The target is a single-stranded DNA-binding protein from Pseudomonadota: MALTSLIQVLKVNEKRSGSKDGRAWEMQDAECVLLNDDGEMEQVGVLQLPKALMGDAAPVPGIYMGAFALQAGMRDRRINAILTALTPYTRGKAGPAAGASAAPKV

The starting binder is a nanobody, numbered sequentially along its chain: QVQLQESGGGLVQAGGSLRLSCAASAASDSIVVMGWYRQAPGKERAAAAAAFYSGITIAADSVKGRFTISRDNAKNTVYLQMNSLKPEDTAVYYCAALAYDGDYYLYWGQGTQVTVSS

In silico complex, binder last:
């Protein structure tokens, strides 16, 4: 089951590339806001784009539903959430539970 | 290691203004985001406003038009001008900085209390 979160993409930074130990690498990240279920700003950060979403496929600024997969890092110290997809999210379509607190939490 | 020095909190009447400052001890270009989180009693800490090194700024909908964030990259300092304050703005405000040094690290200030009386 995919983990999902509302993400506002503010700016996609320029793609960077190089070579290390004979291995080509590329990286592109985006300046983002993590939104809560009510569409309000919760956290601000930088999101690494997967290869499929780099370059010409990179998102334009806007609000998306981001899908994530859990992955153990190459250093084997942390399980991280890795972005797998961005689906455009239409503003004003927040769920009926937005602003509601009828269900208990935890 | 990044050290954050916050100032500017206090008690103010509704409708009043305060200005928060936060200076970071690291090179400015290594701090990719600086901003302010706030935690009201009984609530989780959430971002109120942030400024990226790129010049992009963002503010929560609840404070847009009232709070203005600005960042002086030369001084590695972020400012939060808080106008038209409401009692619901009462919270501890924490400066936060996201730094890149081979990986991303998030640093927090000690927090400063802002109390808005009605």
């Amino acid at each position: 089951m995919a983990l999902t979160s509302l993400i506002q993409v503010l700016k996609v930074n320029e793609k960077r590339s190089g070579s290390k130990d004979g291995r080509a690498w590329e990286m592109q990240d985006a300046e983002c806001v993590l939104l809560n279920d009510d569409g309000e700003m919760e956290q601000v950060g930088v999101l690494q784009l997967p290869k499929a979403l780099m370059g010409d496929a990179a998102p334009v600024p806007g609000i998306y539903m981001g899908a994530f997969a859990l992955q153990a890092g190459m250093r084997d110290r942390r399980i991280n959430a890795i972005l797998t997809a961005l689906t455009p999210y239409t503003r004003g379509k927040a769920g009926p539970a937005a602003g509601a607190s009828a269900a208990p939490k935890v | 290691q990044v050290q954050l020095q916050e100032s500017g909190g206090g008690l103010v009447q509704a409708g009043g203004s305060l200005r928060l400052s936060c200076a970071a001890s690291a090179a400015s270009d290594s701090i990719v985001v600086m901003g302010w989180y706030r935690q009201a009693p009984g609530k989780e800490r959430a971002a109120a406003a942030a400024a990226f090194y790129s010049g992009i700024t963002i503010a929560a909908d609840s404070v847009k038009g009232r709070f203005t964030i600005s960042r002086d990259n030369a001084k590695n300092t972020v400012y939060l001008q808080m106008n038209s304050l409401k009692p619901e703005d009462t919270a501890v405000y924490y400066c936060a900085a996201l730094a890149y040094d081979g990986d991303y690290y998030l640093y927090w200030g000690q927090g400063t209390q802002v109390t808005v009386s009605s």

The site is mostly strand, with a hydrophobic patch at target L10, V33, M41 and V44, and charged K11 and E31 nearby. The binder's F52, I56 and I58 all meet target L10, while its S54 hydrogen-bonds to target E31. Framework residues Y37 and A47 bond to the target backbone at V44 and E42, and CDR3's Y104 bonds to target D29.

All structures and binding outcomes here are computed, and none comes from an experiment. Each round makes swaps in the incumbent, the best binder so far.

Round 1 tries S54D+G102P, and predicted binding drops sharply. Binder S54 lies against target K11 and bonds to E31, so aspartate plausibly replaces a hydrogen bond with repulsion. G102 has no stable contact, but proline could distort CDR3. The variant has no reliable placement, and either swap may be responsible.

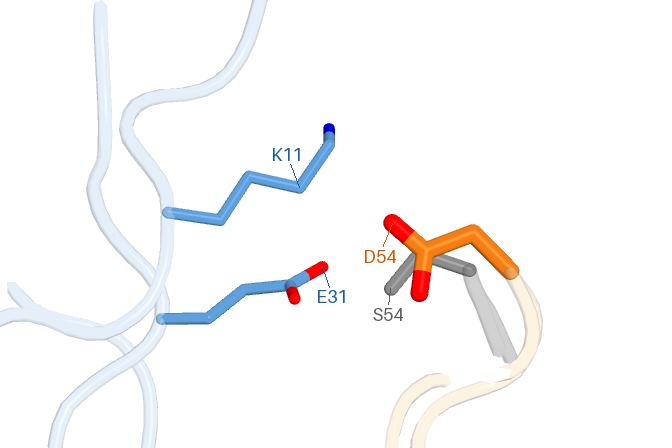
S54D overlaid on the earlier pose near target K11 and E31, with the old side chain gray, the new one orange and target residues blue. Dashes in these pictures mark polar contacts in a single prediction; the discussion ignores those that don't recur across predictions.

With the incumbent as baseline, F52Y+L98D raises predicted affinity in round 2. In CDR2, tyrosine keeps phenylalanine's contacts with target L10 and E31, gives up V44, and adds a hydrogen bond to the C32 backbone. Binder position 98 only grazes target G45 and V46, before and after. Elsewhere, binder V32, V33 and Y37 gain contacts with target V46, G45 and V44, respectively. The new bond is an appealing explanation, though the swaps are not separated. Both carry forward.

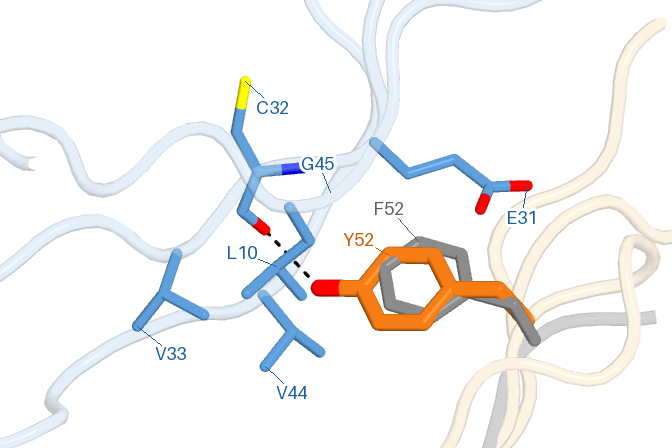
F52Y among target L10, E31, C32 and V44.

Round 3 sets Y52I+S54T against the incumbent, and its modelled binding is far inferior. Isoleucine lacks both the ring that meets target L10 and E31 and the hydroxyl that can reach C32. Threonine keeps a hydroxyl, but its extra methyl may crowd target K11 or E31. No dependable pose emerges to distinguish these possibilities.

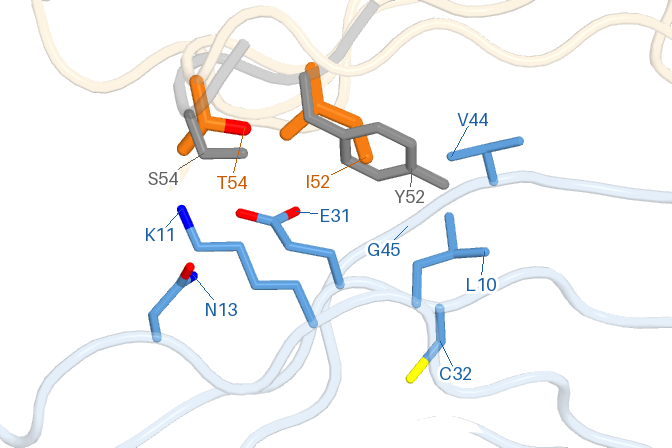
Y52I+S54T near target L10, K11, E31 and C32.

Checked in silico, I58D+Y104F looks like a major downgrade in round 4. Binder I58 sits among target L10, V33 and M41, where a charge is probably costly to bury. Phenylalanine at 104 could still cover target V46 but cannot hydrogen-bond to D29. The complex becomes uncertain.

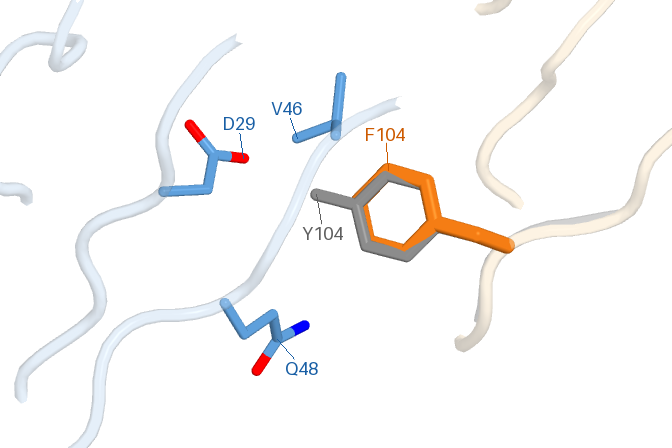
Y104F overlaid on the earlier pose beside target D29, V46 and Q48.

For round 5, A50W+D98Y, the predicted verdict is a severely impaired binder. The small binder A50 rests against target V44, and D98 just brushes G45 and V46. Large rings at these positions might hold the surfaces apart, although the variant cannot be positioned well enough to tell.

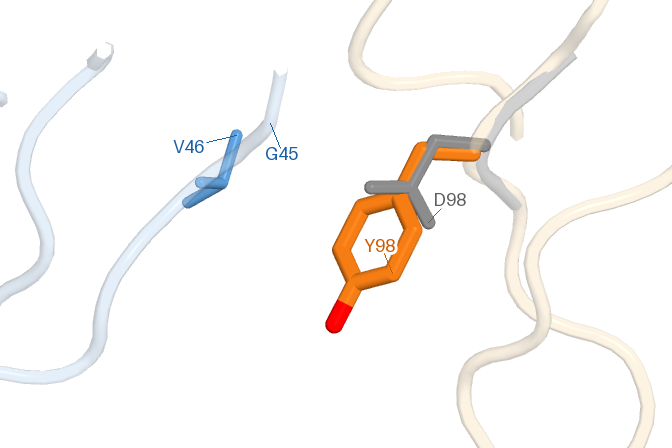
D98Y overlaid on the earlier pose near target G45 and V46.

Round 6 tries V33M+A59F, and binding falls steeply in the model. Binder V33, in CDR1, meets target G45, essentially bare backbone, while A59 skims target M41. Both replacements are hydrophobic but bulkier, so poor fit may explain why no credible complex forms.

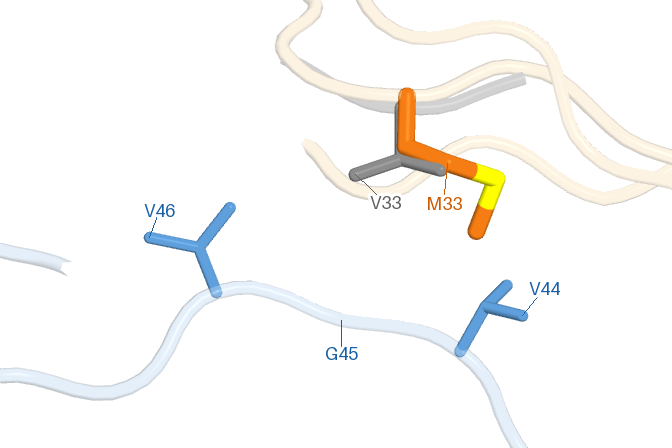
V33M overlaid on the earlier pose beside target V44, G45 and V46.

Relative to the incumbent, S54D+I56E greatly lowers predicted affinity in round 7, leaving the pose unresolved. Binder S54 and I56 both touch target K11, so acids might seem attractive. But position 54 also faces target E31, and 56 covers L10. The nearby lysine apparently cannot compensate.

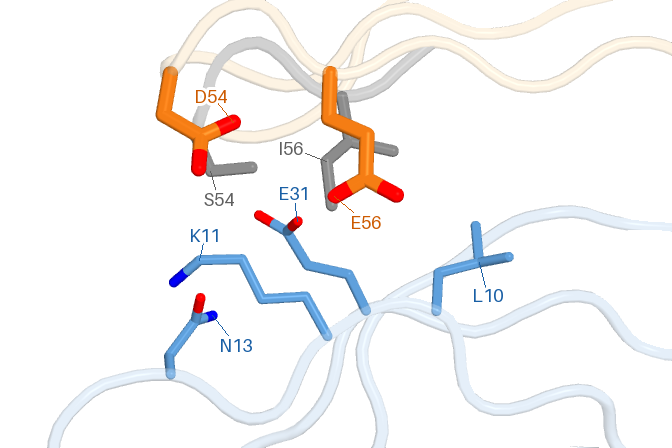
S54D+I56E overlaid on the earlier pose near target L10, K11 and E31.

In round 8, Y52F+I58L proves far inferior in computed binding, with no trustworthy pose. Phenylalanine forfeits the bond to target C32, and leucine shifts the branch point against L10, V33 and M41. The starting binder docks with F52, so suspicion falls on leucine's shape or on the combination.

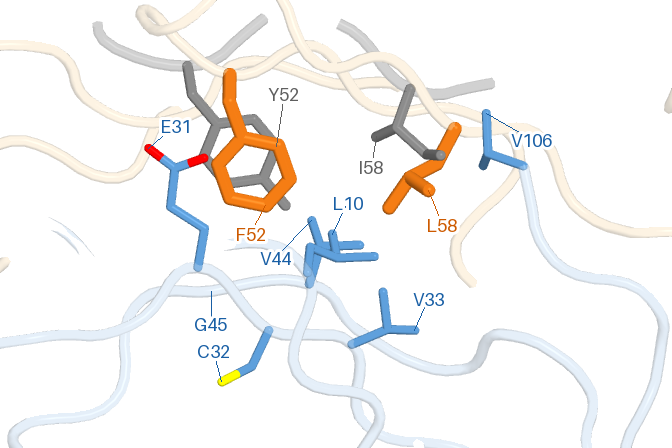
Y52F+I58L near target L10, C32 and V33.

Round 9 checks V32F+S54H, which the model marks as a large downgrade. Binder V32 touches target V46, and S54 fits beside K11 and E31. Each swap puts a ring in place of a small side chain. Crowding is a reasonable guess, as the new contacts cannot be established.

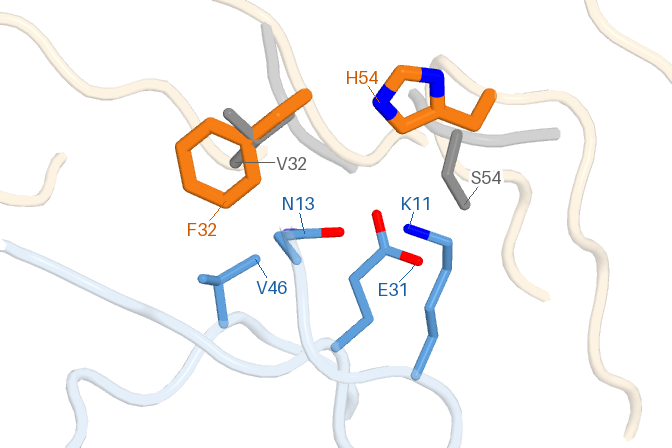
V32F+S54H overlaid on the earlier pose near target K11, E31 and V46.

The prediction for round 10, I56E+I58V, is a badly impaired binder without a settled position. Glutamate again brings charge beside target L10, while valine shortens the reach toward L10, V33 and M41. Together they probably strip too much cover from the hydrophobic patch.

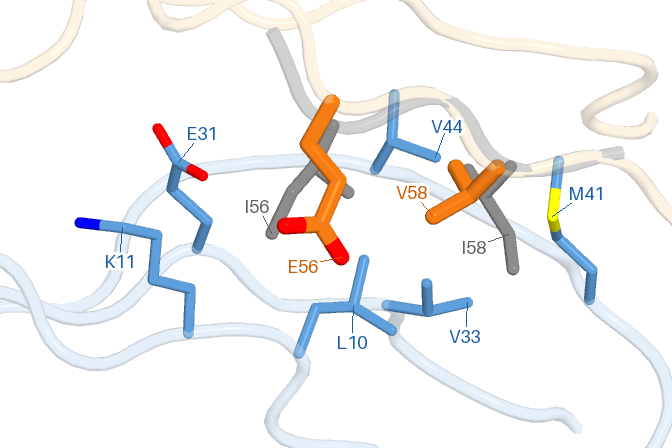
I56E+I58V overlaid on the earlier pose near target L10, K11, V33 and M41.

Round 11 tries A50S+Y100K, and predicted binding plunges. Serine puts a polar group against target V44, while lysine replaces a CDR3 ring that lightly touches target M27. Both make nonpolar contacts more polar, which may be why the binder finds no convincing placement.

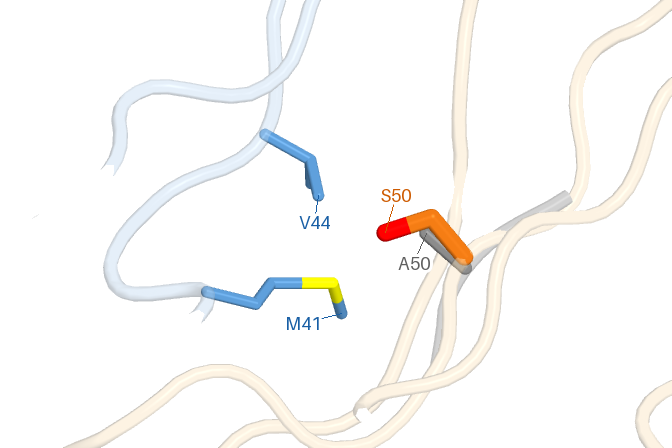
A50S overlaid on the earlier pose beside target M41 and V44.

Against the incumbent's baseline, I58D+D98S sharply lowers expected affinity in round 12, and the pose is again in doubt. Binder D98 makes only glancing contact with target G45 and V46. Aspartate among target L10, V33 and M41 is the likelier problem, since round 4 shares it.

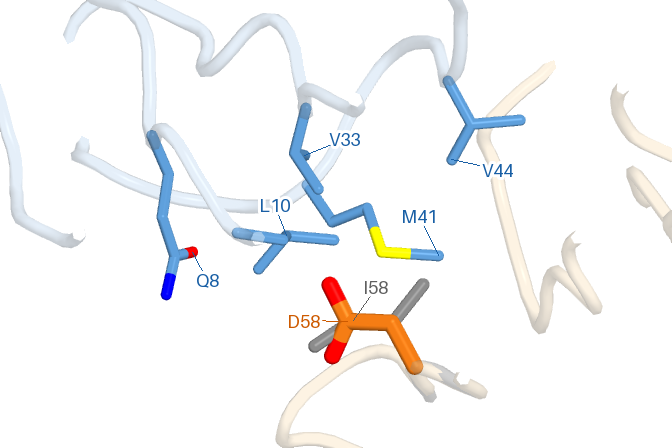
I58D overlaid on the earlier pose among target L10, V33 and M41.

Round 13 compares V32I+Y52F with the incumbent, and its predicted binding is inferior. Binder I32 still touches target V46, and F52 still meets L10 and E31, but the bond to C32 disappears. Binder V33 and Y37 also lose their packing against target G45 and V44. This supports a role for the tyrosine hydroxyl, although V32I may contribute.

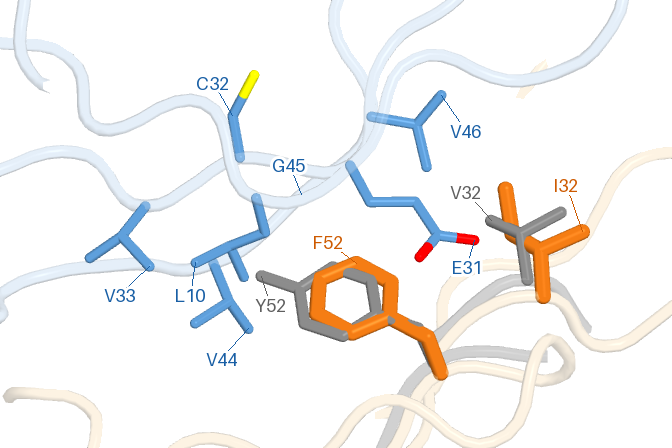
V32I+Y52F near target L10, E31, C32 and V46.

Checked computationally, Y53R+I56V looks like an upgrade in round 14. Binder V56 keeps isoleucine's contacts with target L10 and K11, and R53, like the tyrosine before it, only grazes target E31. Binder V33 loses its contact with target G45. Arginine may offer general attraction to E31, but the contacts do not explain the gain. Both swaps join the incumbent.

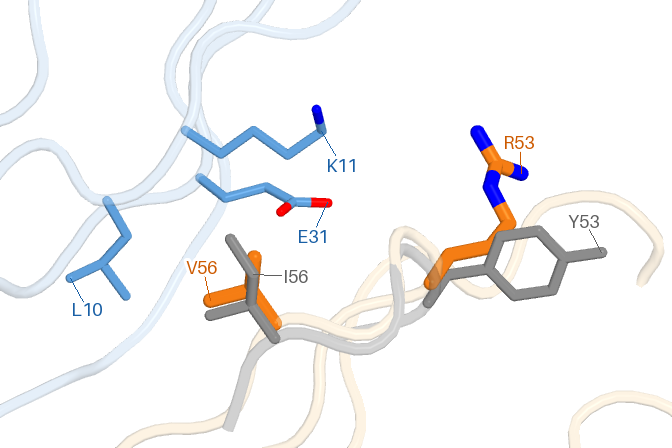
Y53R+I56V near target L10, K11 and E31.

For round 15, Y100K+D103G, the computed verdict is a heavily impaired binder with no clear pose. Binder Y100 now rests against target M27, and lysine removes that ring. Glycine would relieve the repulsion between binder D103 and target D76, but may loosen CDR3. Y100K also appears in round 11, which suggests the ring matters.

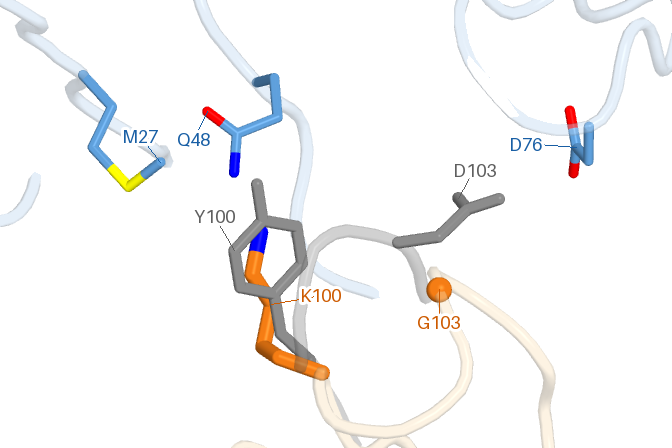
Y100K+D103G overlaid on the earlier pose near target M27, Q48 and D76.

Round 16 tries D29F+V32K, and modelled binding drops steeply. The binder's D29 has no lasting target contact, whereas its V32 meets the nonpolar target V46, where a long, charged lysine seems ill suited. With no reliable structure, an effect of phenylalanine on CDR1 remains possible too.

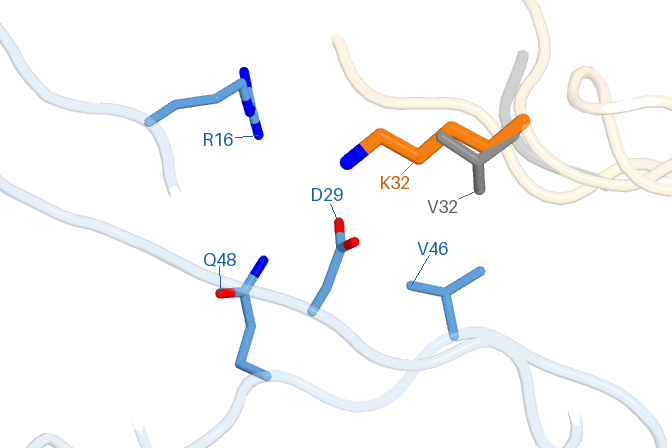
V32K overlaid on the earlier pose near target R16, D29 and V46.

The best design overall is the round 14 incumbent, carrying F52Y+Y53R+I56V+L98D: QVQLQESGGGLVQAGGSLRLSCAASAASDSIVVMGWYRQAPGKERAAAAAAYRSGVTIAADSVKGRFTISRDNAKNTVYLQMNSLKPEDTAVYYCAADAYDGDYYLYWGQGTQVTVSS

Its predicted binding is far better than the starting binder's, and its modelled interface is moderately confident.

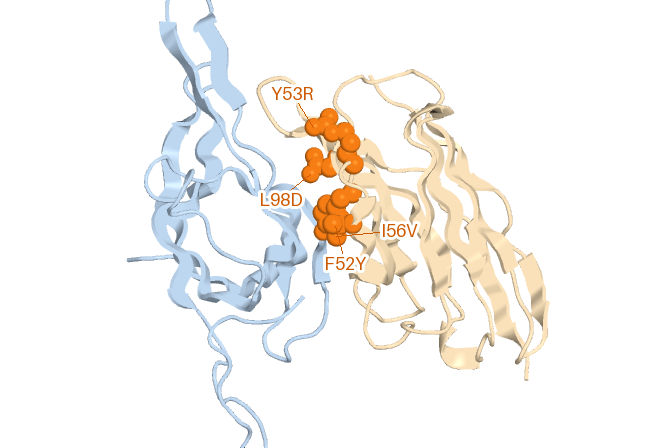
The final complex, with the target pale blue, the binder pale orange and side chains that differ from the start as orange spheres.

Because every swap comes paired, the preferences at single positions are inferences. The predictions favor a CDR2 with tyrosine at 52 to bond to the target's C32 backbone, a small serine at 54 to bond to E31, and branched hydrophobes over L10: valine or isoleucine at 56, and isoleucine at 58. Binder R53 and D98 belong to improving pairs but make little direct contact.

Around this core, the models favor binder A50 against target V44, V32 and Y104 against V46, and Y100 against M27. In the framework, Y37 and A47 supply hydrogen bonds to the target backbone, and A60 covers target M41. The changes to avoid, by these predictions, are acids at binder 54, 56 and 58, lysine at 32 or 100, and added bulk at the close contacts made by 32, 33, 50 and 54.